# Antibody Fv design against an archaeal DUF86 domain-containing protein

Target sequence: MQKSYEVLDKIKELRNLSNEIEKRLEKDGLSITNIPKEQLFNHNIKNIIGAMEGLLRNEPQERHVIRLEKEIPDAYNNINKIKESAPGRLNSVHLDNIKDLVTFLEKAYPRL

Starting heavy and light chains, each numbered sequentially: VH: EVKLVESGGGLVQPGGSLRLSCATSGFTISNYLMAWVRQPPGKALEWLAFISSIFYGGTTDYSASVKGRFTISRDNSQSILYLQMNTLRAEDSATYYCARSLGYPGYLLYWGQGTLVTVSA VL: QVLMTQTPLSLPVSLGDQASISCRSSQSLLNEYGRNLLEWYLQKPGQSPKLLIYKASNRASGVPDRFSGSGSGTDFTLKISRVEAEDLGVYYCFQTYTTPYTFGGGTKLEIK

All structures were computed, and every gain, loss or tie in binding was predicted rather than measured.

## Trial 1

Heavy Leu102 to Phe came with light Arg35 to Trp, Tyr54 to His and Tyr97 to Met. Leu102 had rested against target Glu62 and Val65, and Arg35 had hydrogen-bonded to the backbone of target Leu55, Leu56 and Leu112. Tyr54 had bonded to target Gln61, while Tyr97 grazed target Arg111.

When these substitutions were introduced, the predicted complex was far weaker, with no reliable binding geometry. Losing the arginine's backbone bonds was a plausible cause, though it was not isolated.

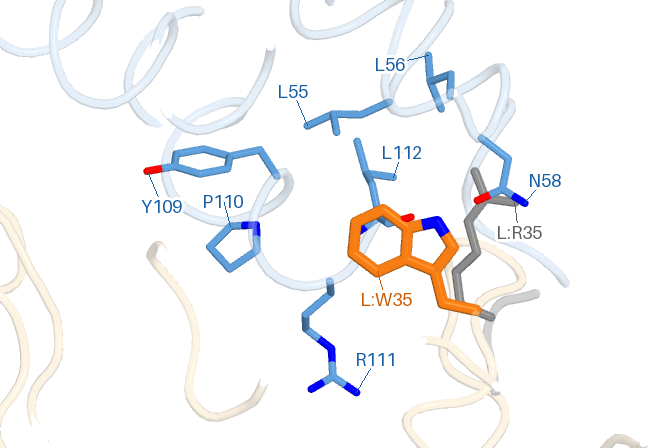
Light Arg35 to Trp, overlaid on the earlier pose near target Leu55, Leu56 and Leu112, with the old side chain gray, the new one orange and target residues blue. Throughout, dashed lines are the polar contacts of just the one model drawn; the text goes by what most predictions agree on, which may be fewer bonds.

## Trial 2

Light Arg35, in CDR-L1, was changed to Glu alone. Besides its backbone bonds, it had lain against target Asn58 and Leu112.

Once this substitution was made, the binder was predicted to grip far more loosely than the running best, and its placement was uncertain. Backbone oxygens probably called for a hydrogen-bond donor here, and glutamate offered only acceptors and a negative charge.

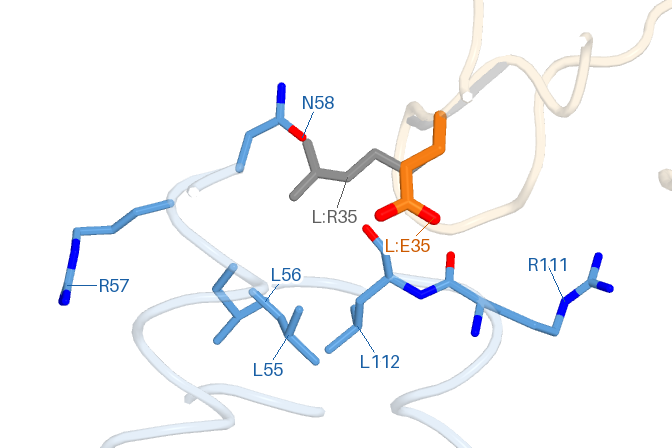
Light Arg35 to Glu, overlaid on the earlier pose near target Leu55, Leu56, Asn58 and Leu112.

## Trial 3

Heavy Tyr104, which sat in CDR-H3 against target Pro110, was changed to Ser.

The result was a better predicted binder, which became the running best. Serine still met Pro110, while heavy Tyr107 reached target Gln61 and light Asn58 bonded to target Asn58. The smaller side chain may have let neighbouring loops settle closer.

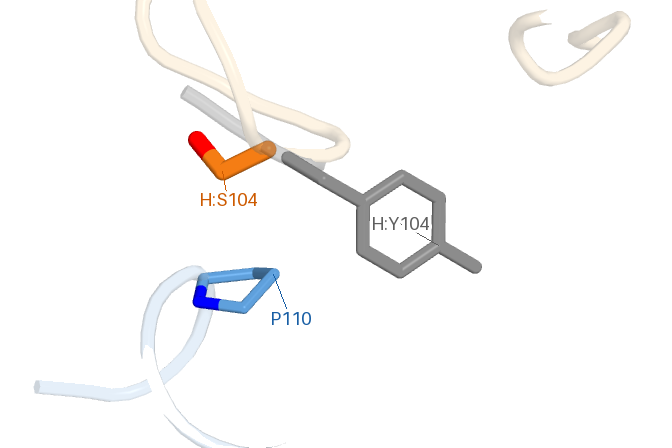
Heavy Tyr104 to Ser beside target Pro110.

## Trial 4

Heavy Tyr107 to Ser and Leu109 to Tyr joined light Tyr33 to His and Ser61 to Lys. Tyr107 had touched target Gln61, and Leu109 and Ser61 had brushed target Glu62. Tyr33 had nestled among target Lys3, Ser4, Val7, Arg111 and Leu112.

With these in place, modelled binding was looser. Ser107 bonded to Gln61, and Tyr109 and Lys61 to Glu62, but His33 lost Ser4 and Val7, and light Lys55 lost its bond to Gln61. The new polar contacts apparently did not repay those losses.

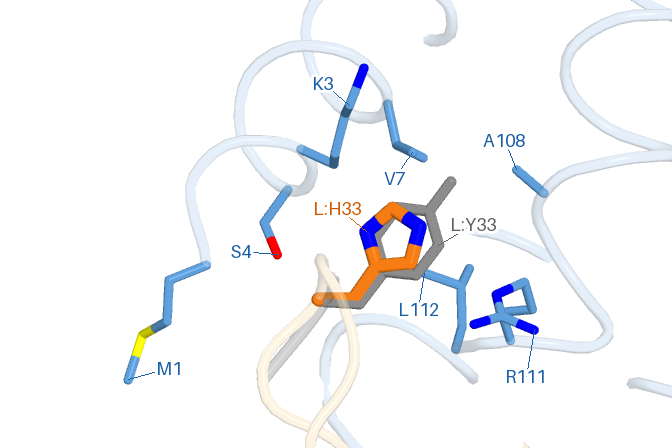
Light Tyr33 to His among target Lys3, Ser4, Val7, Arg111 and Leu112.

## Trial 5

The heavy chain received Ser53 to Thr, Phe55 to Tyr and Gly106 to Asn. Only Phe55 had made steady contact, with target Pro73.

The predicted complex was far weaker. Tyr55 only skimmed target Pro73 and Glu106, the other new side chains found no partner, and light Asn58 lost its bond. Heavy Tyr32 and Tyr56 gained hydrogen bonds, so the contacts did not explain so large a drop.

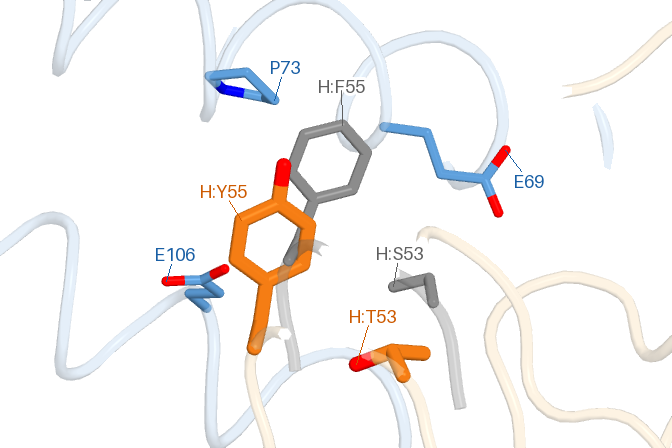
Heavy Phe55 to Tyr and Ser53 to Thr near target Glu69, Pro73 and Glu106.

## Trial 6

Heavy Tyr32 to His and Phe55 to Tyr were paired with light Leu37 to Met. The old residues had lain against target Glu69, against Pro73 and faintly against Arg111, respectively.

This binder was expected to grip more tightly than the running best, and all three substitutions were carried forward. Tyr55 held Pro73, His32 grazed Glu69, and Met37 brushed Pro110 and Arg111. Light Asn58 lost its bond, but the backbone of light Tyr97 gained one to Arg111, which may have helped. No substitution could be credited separately.

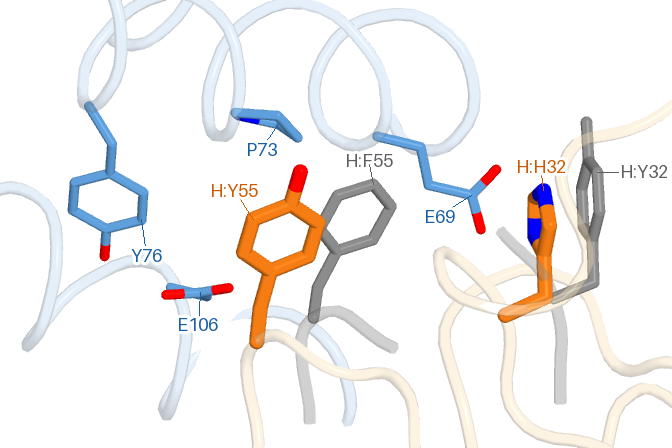
Heavy Phe55 to Tyr and Tyr32 to His near target Glu69, Pro73 and Tyr76.

## Trial 7

Heavy Ser53, in CDR-H2 and without a steady partner, was changed to Thr.

This brought essentially no change in predicted binding, and the running best stood. Threonine just reached target Glu106, probably too lightly to matter.

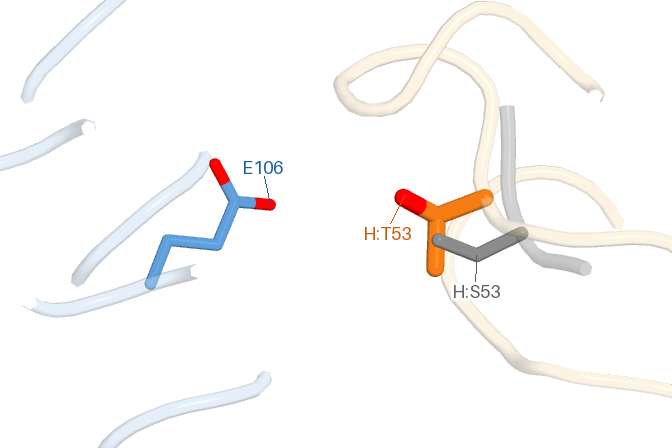
Heavy Ser53 to Thr near target Glu106.

## Trial 8

Heavy Tyr56 to Phe accompanied light Arg35 to Lys, Tyr54 to Arg and Ser61 to Asn. Tyr56 had bonded to the backbone of target Glu106 and touched Lys107 and Pro110. Arg35 had held its target backbone sites, Tyr54 had lain on and bonded to target Gln61, and Ser61 had grazed target Glu62.

The calculations showed looser binding. Phe56 kept only Glu106, Lys35 bonded to target Asn58 and Leu112, and Asn61 changed little. Arg54 bonded to Gln61 without lying against it, while heavy Tyr107 and light Lys55 both let go of that residue. This erosion around Gln61 may have outweighed new bonds to target Glu69.

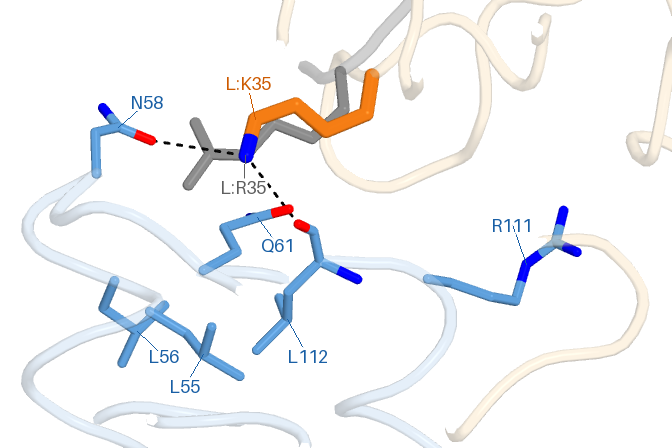
Light Arg35 to Lys near target Leu55, Leu56, Asn58 and Leu112.

## Trial 9

Heavy His32 to Tyr and Tyr55 to Phe restored starting residues, alongside heavy Gly58 to Ser and Ser104 to Asp. His32 had grazed target Glu69, Tyr55 and Ser104 had met target Pro73 and Pro110, and Gly58 had no steady contact.

When these were introduced, the modelled complex was much weaker. Tyr32 lay against Glu69, Phe55 shifted to target Tyr76, Ser58 stayed free and Asp104 remained on Pro110. Heavy Gly103 lost its backbone bond to Glu69, and heavy Leu102 left target Glu62. A charge against nonpolar proline may have displaced CDR-H3, though the reversions could also have contributed.

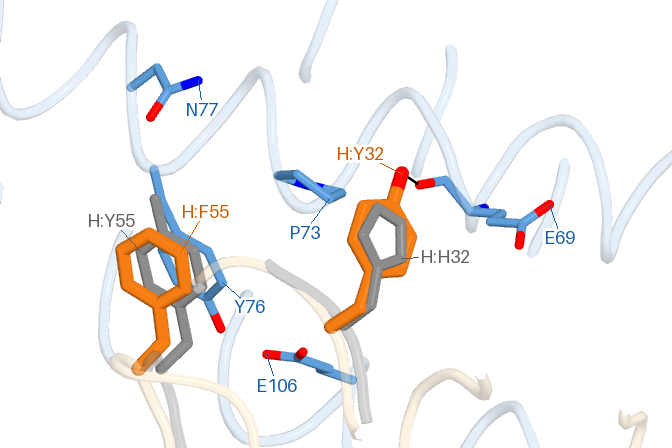
Heavy Tyr55 to Phe and His32 to Tyr near target Glu69, Pro73 and Tyr76, with the old binder overlaid on the new pose.

## Trial 10

Heavy Tyr56, which had contacted target Glu106, Lys107 and Pro110, was changed to Leu.

The binder was predicted to grip about as tightly as the running best, which stayed. Leucine kept Glu106 and Lys107, and heavy Arg100 formed a salt bridge with target Glu69. The tyrosine's ring and backbone bond therefore seemed dispensable.

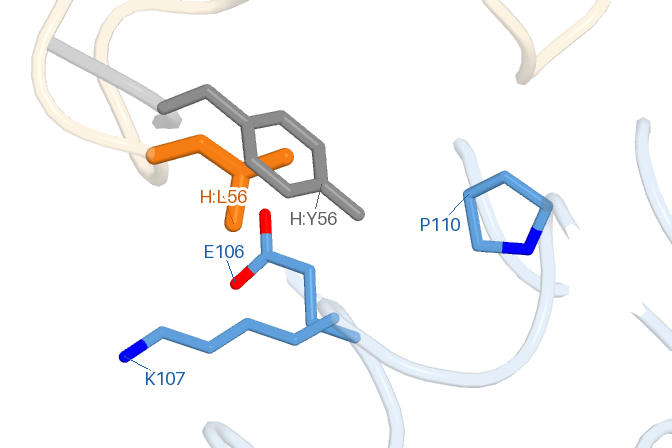
Heavy Tyr56 to Leu beside target Glu106, Lys107 and Pro110.

## Trial 11

Heavy Tyr55 to Lys and Leu102 to Pro came with light Tyr33 to Phe and Tyr54 to Gly. The heavy residues had met target Pro73 and the Glu62–Val65 patch, respectively. Tyr33 had sat between the target's terminal segments, and Tyr54 against target Gln61.

The outcome was a far worse predicted binder. Phe33 kept the tyrosine's contacts, but Gly54 lost Gln61, Lys55 moved to target Tyr76 and Glu106, and Pro102 slid toward target Glu69, to which heavy Gly103 no longer bonded. Lost aromatic surface and a constrained CDR-H3 were both plausible causes.

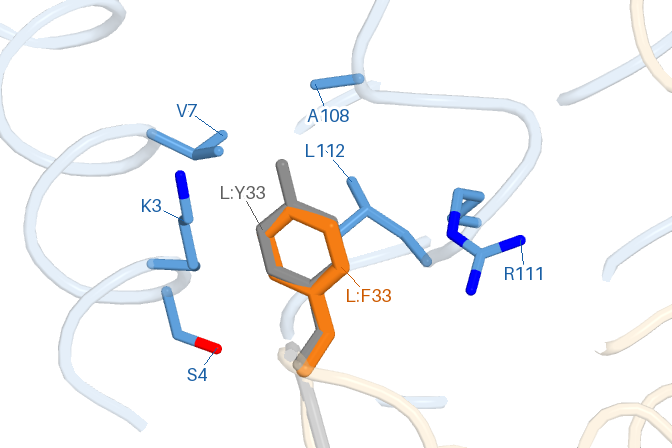
Light Tyr33 to Phe among target Lys3, Ser4, Val7, Arg111 and Leu112.

## Trial 12

Heavy Tyr55 to Asp, Gly103 to Asn and Leu109 to Val joined light Tyr33 to Glu. The heavy residues had touched target Pro73, bonded to Glu69 and grazed Glu62, respectively, while Tyr33 had covered target Val7 and its neighbours.

Computed binding was far looser, and no dependable pose emerged. Small acids were probably poor replacements for rings on partly nonpolar surfaces, but the causes could not be separated.

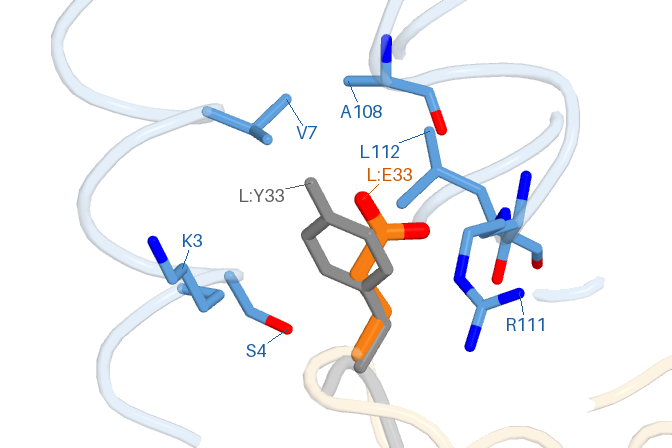
Light Tyr33 to Glu, overlaid on the earlier pose near target Lys3, Val7, Arg111 and Leu112.

## Trial 13

Heavy Ser30 to Gly, Ser53 to Thr and Tyr56 to Leu were combined with light Arg35 to Lys. Neither serine had a steady contact. Tyr56 had met target Glu106, Lys107 and Pro110, and Arg35 the backbone of target Leu55, Leu56 and Leu112.

With these substitutions the predicted complex was tighter, and it became the running best. Thr53 bonded to Glu106, Leu56 of the heavy chain kept Glu106 and Lys107, and Lys35 bonded to target Asn58 and Leu112. Gly30 stayed free, but heavy Asn31 reached target Pro73, heavy Tyr55 bonded to target Asn77, and heavy Arg100 paired with target Glu69. Since Thr53 and heavy Leu56 had each been neutral alone, the gain probably came from the other substitutions or from the combination.

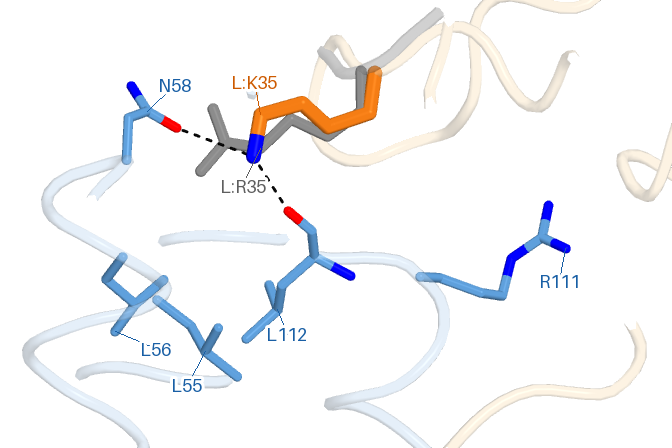
Light Arg35 to Lys near target Leu55, Leu56, Asn58 and Leu112.

## Trial 14

Heavy Tyr55 to Leu and Leu56 to Thr accompanied light Glu32 to Asp and Tyr54 to Phe. Tyr55 had engaged target Pro73, Tyr76 and Asn77, and Leu56 target Glu106 and Lys107. Glu32 had formed a salt bridge with target Arg111, and Tyr54 had lain on target Gln61.

The binder was expected to grip far more loosely than the running best. Phe54 kept Gln61, but Leu55 lost the Asn77 bond, Thr56 lost Lys107, and Asp32 touched only target Lys3. The shorter side chains apparently fell short of their partners.

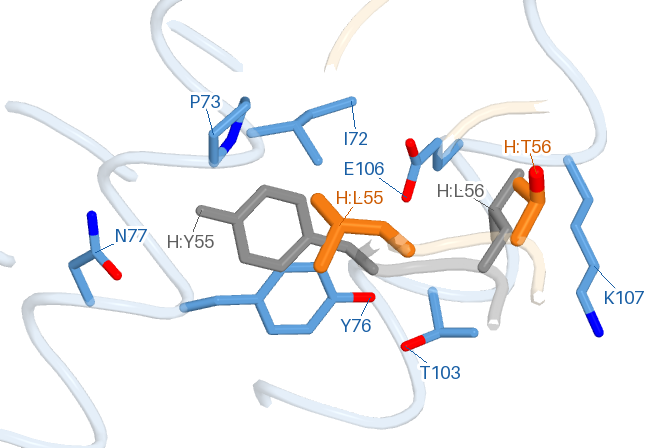
Heavy Tyr55 to Leu and Leu56 to Thr near target Pro73, Tyr76, Asn77, Glu106 and Lys107.

## Trial 15

Heavy Gly106, a CDR-H3 residue with no steady target contact, was changed to Asn.

Predicted binding was about the same, so the running best stood. Asparagine also stayed clear of the target, which probably explained the tolerance.

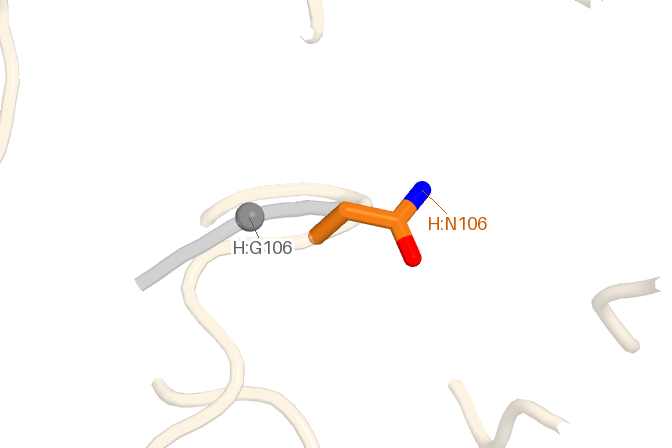
Heavy Gly106 to Asn, with no target residue close enough to draw.

## Trial 16

The heavy chain received His32 to Arg, Thr53 to His and Tyr107 to Lys. His32 had rested on target Glu69, Thr53 had bonded to target Glu106, and Tyr107 had brushed target Glu62.

Modelled binding was looser. Arg32 formed a salt bridge with Glu69, His53 kept the Glu106 bond, and Lys107 skimmed target Gln61 and Val65. These contacts did not account for the decline.

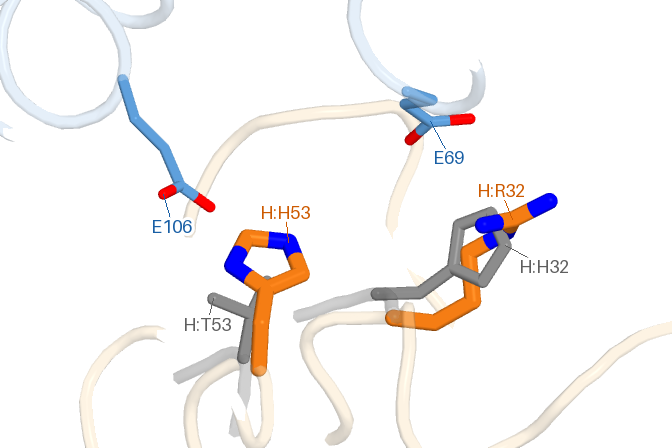
Heavy His32 to Arg and Thr53 to His beside target Glu69 and Glu106.

## The best design and what the target wanted

The best design came from trial 13: VH: EVKLVESGGGLVQPGGSLRLSCATSGFTIGNHLMAWVRQPPGKALEWLAFISTIYLGGTTDYSASVKGRFTISRDNSQSILYLQMNTLRAEDSATYYCARSLGSPGYLLYWGQGTLVTVSA VL: QVLMTQTPLSLPVSLGDQASISCRSSQSLLNEYGKNMLEWYLQKPGQSPKLLIYKASNRASGVPDRFSGSGSGTDFTLKISRVEAEDLGVYYCFQTYTTPYTFGGGTKLEIK

It carried heavy Gly30, His32, Thr53, Tyr55, Leu56 and Ser104, with light Lys35 and Met37. Its interface was confidently modelled, and its predicted binding was far better than the start's.

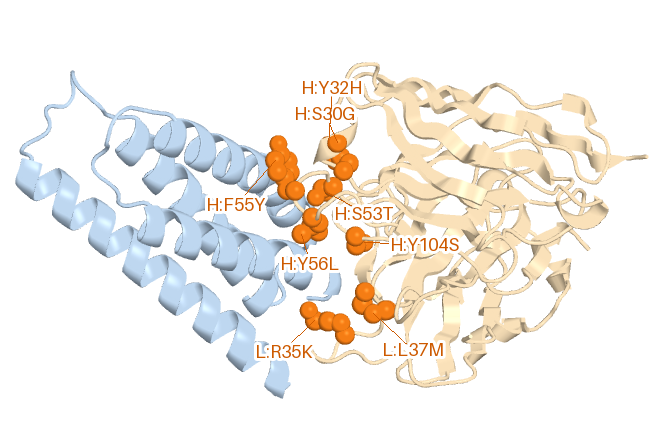
The whole final complex, with the target pale blue, the binder pale orange and side chains that differ from the start as orange spheres.

On the light chain, the predictions favored a positive donor at 35 for the target's Leu112 backbone, Tyr33 against target Val7 and the terminal segments, and Glu32 reaching target Arg111. They also favored Tyr54 and Lys55 at target Gln61.

On the heavy chain, they favored small, neutral Ser104 at target Pro110, nonpolar Leu102 on Glu62, Val65 and Ile66, and His32, Arg100 and the Gly103 backbone around Glu69. Tyr55 suited target Pro73, Tyr76 and Asn77, while Thr53 and Leu56 served target Glu106 and Lys107.

The clearest thing to avoid was an acid at light 35. Acids at light 33 or heavy 55 and 104, a shorter side chain at light 32, and replacements at light 54 or heavy 102 also fared badly, though only in combinations. An added hydrogen bond or salt bridge was no guarantee of better predicted binding.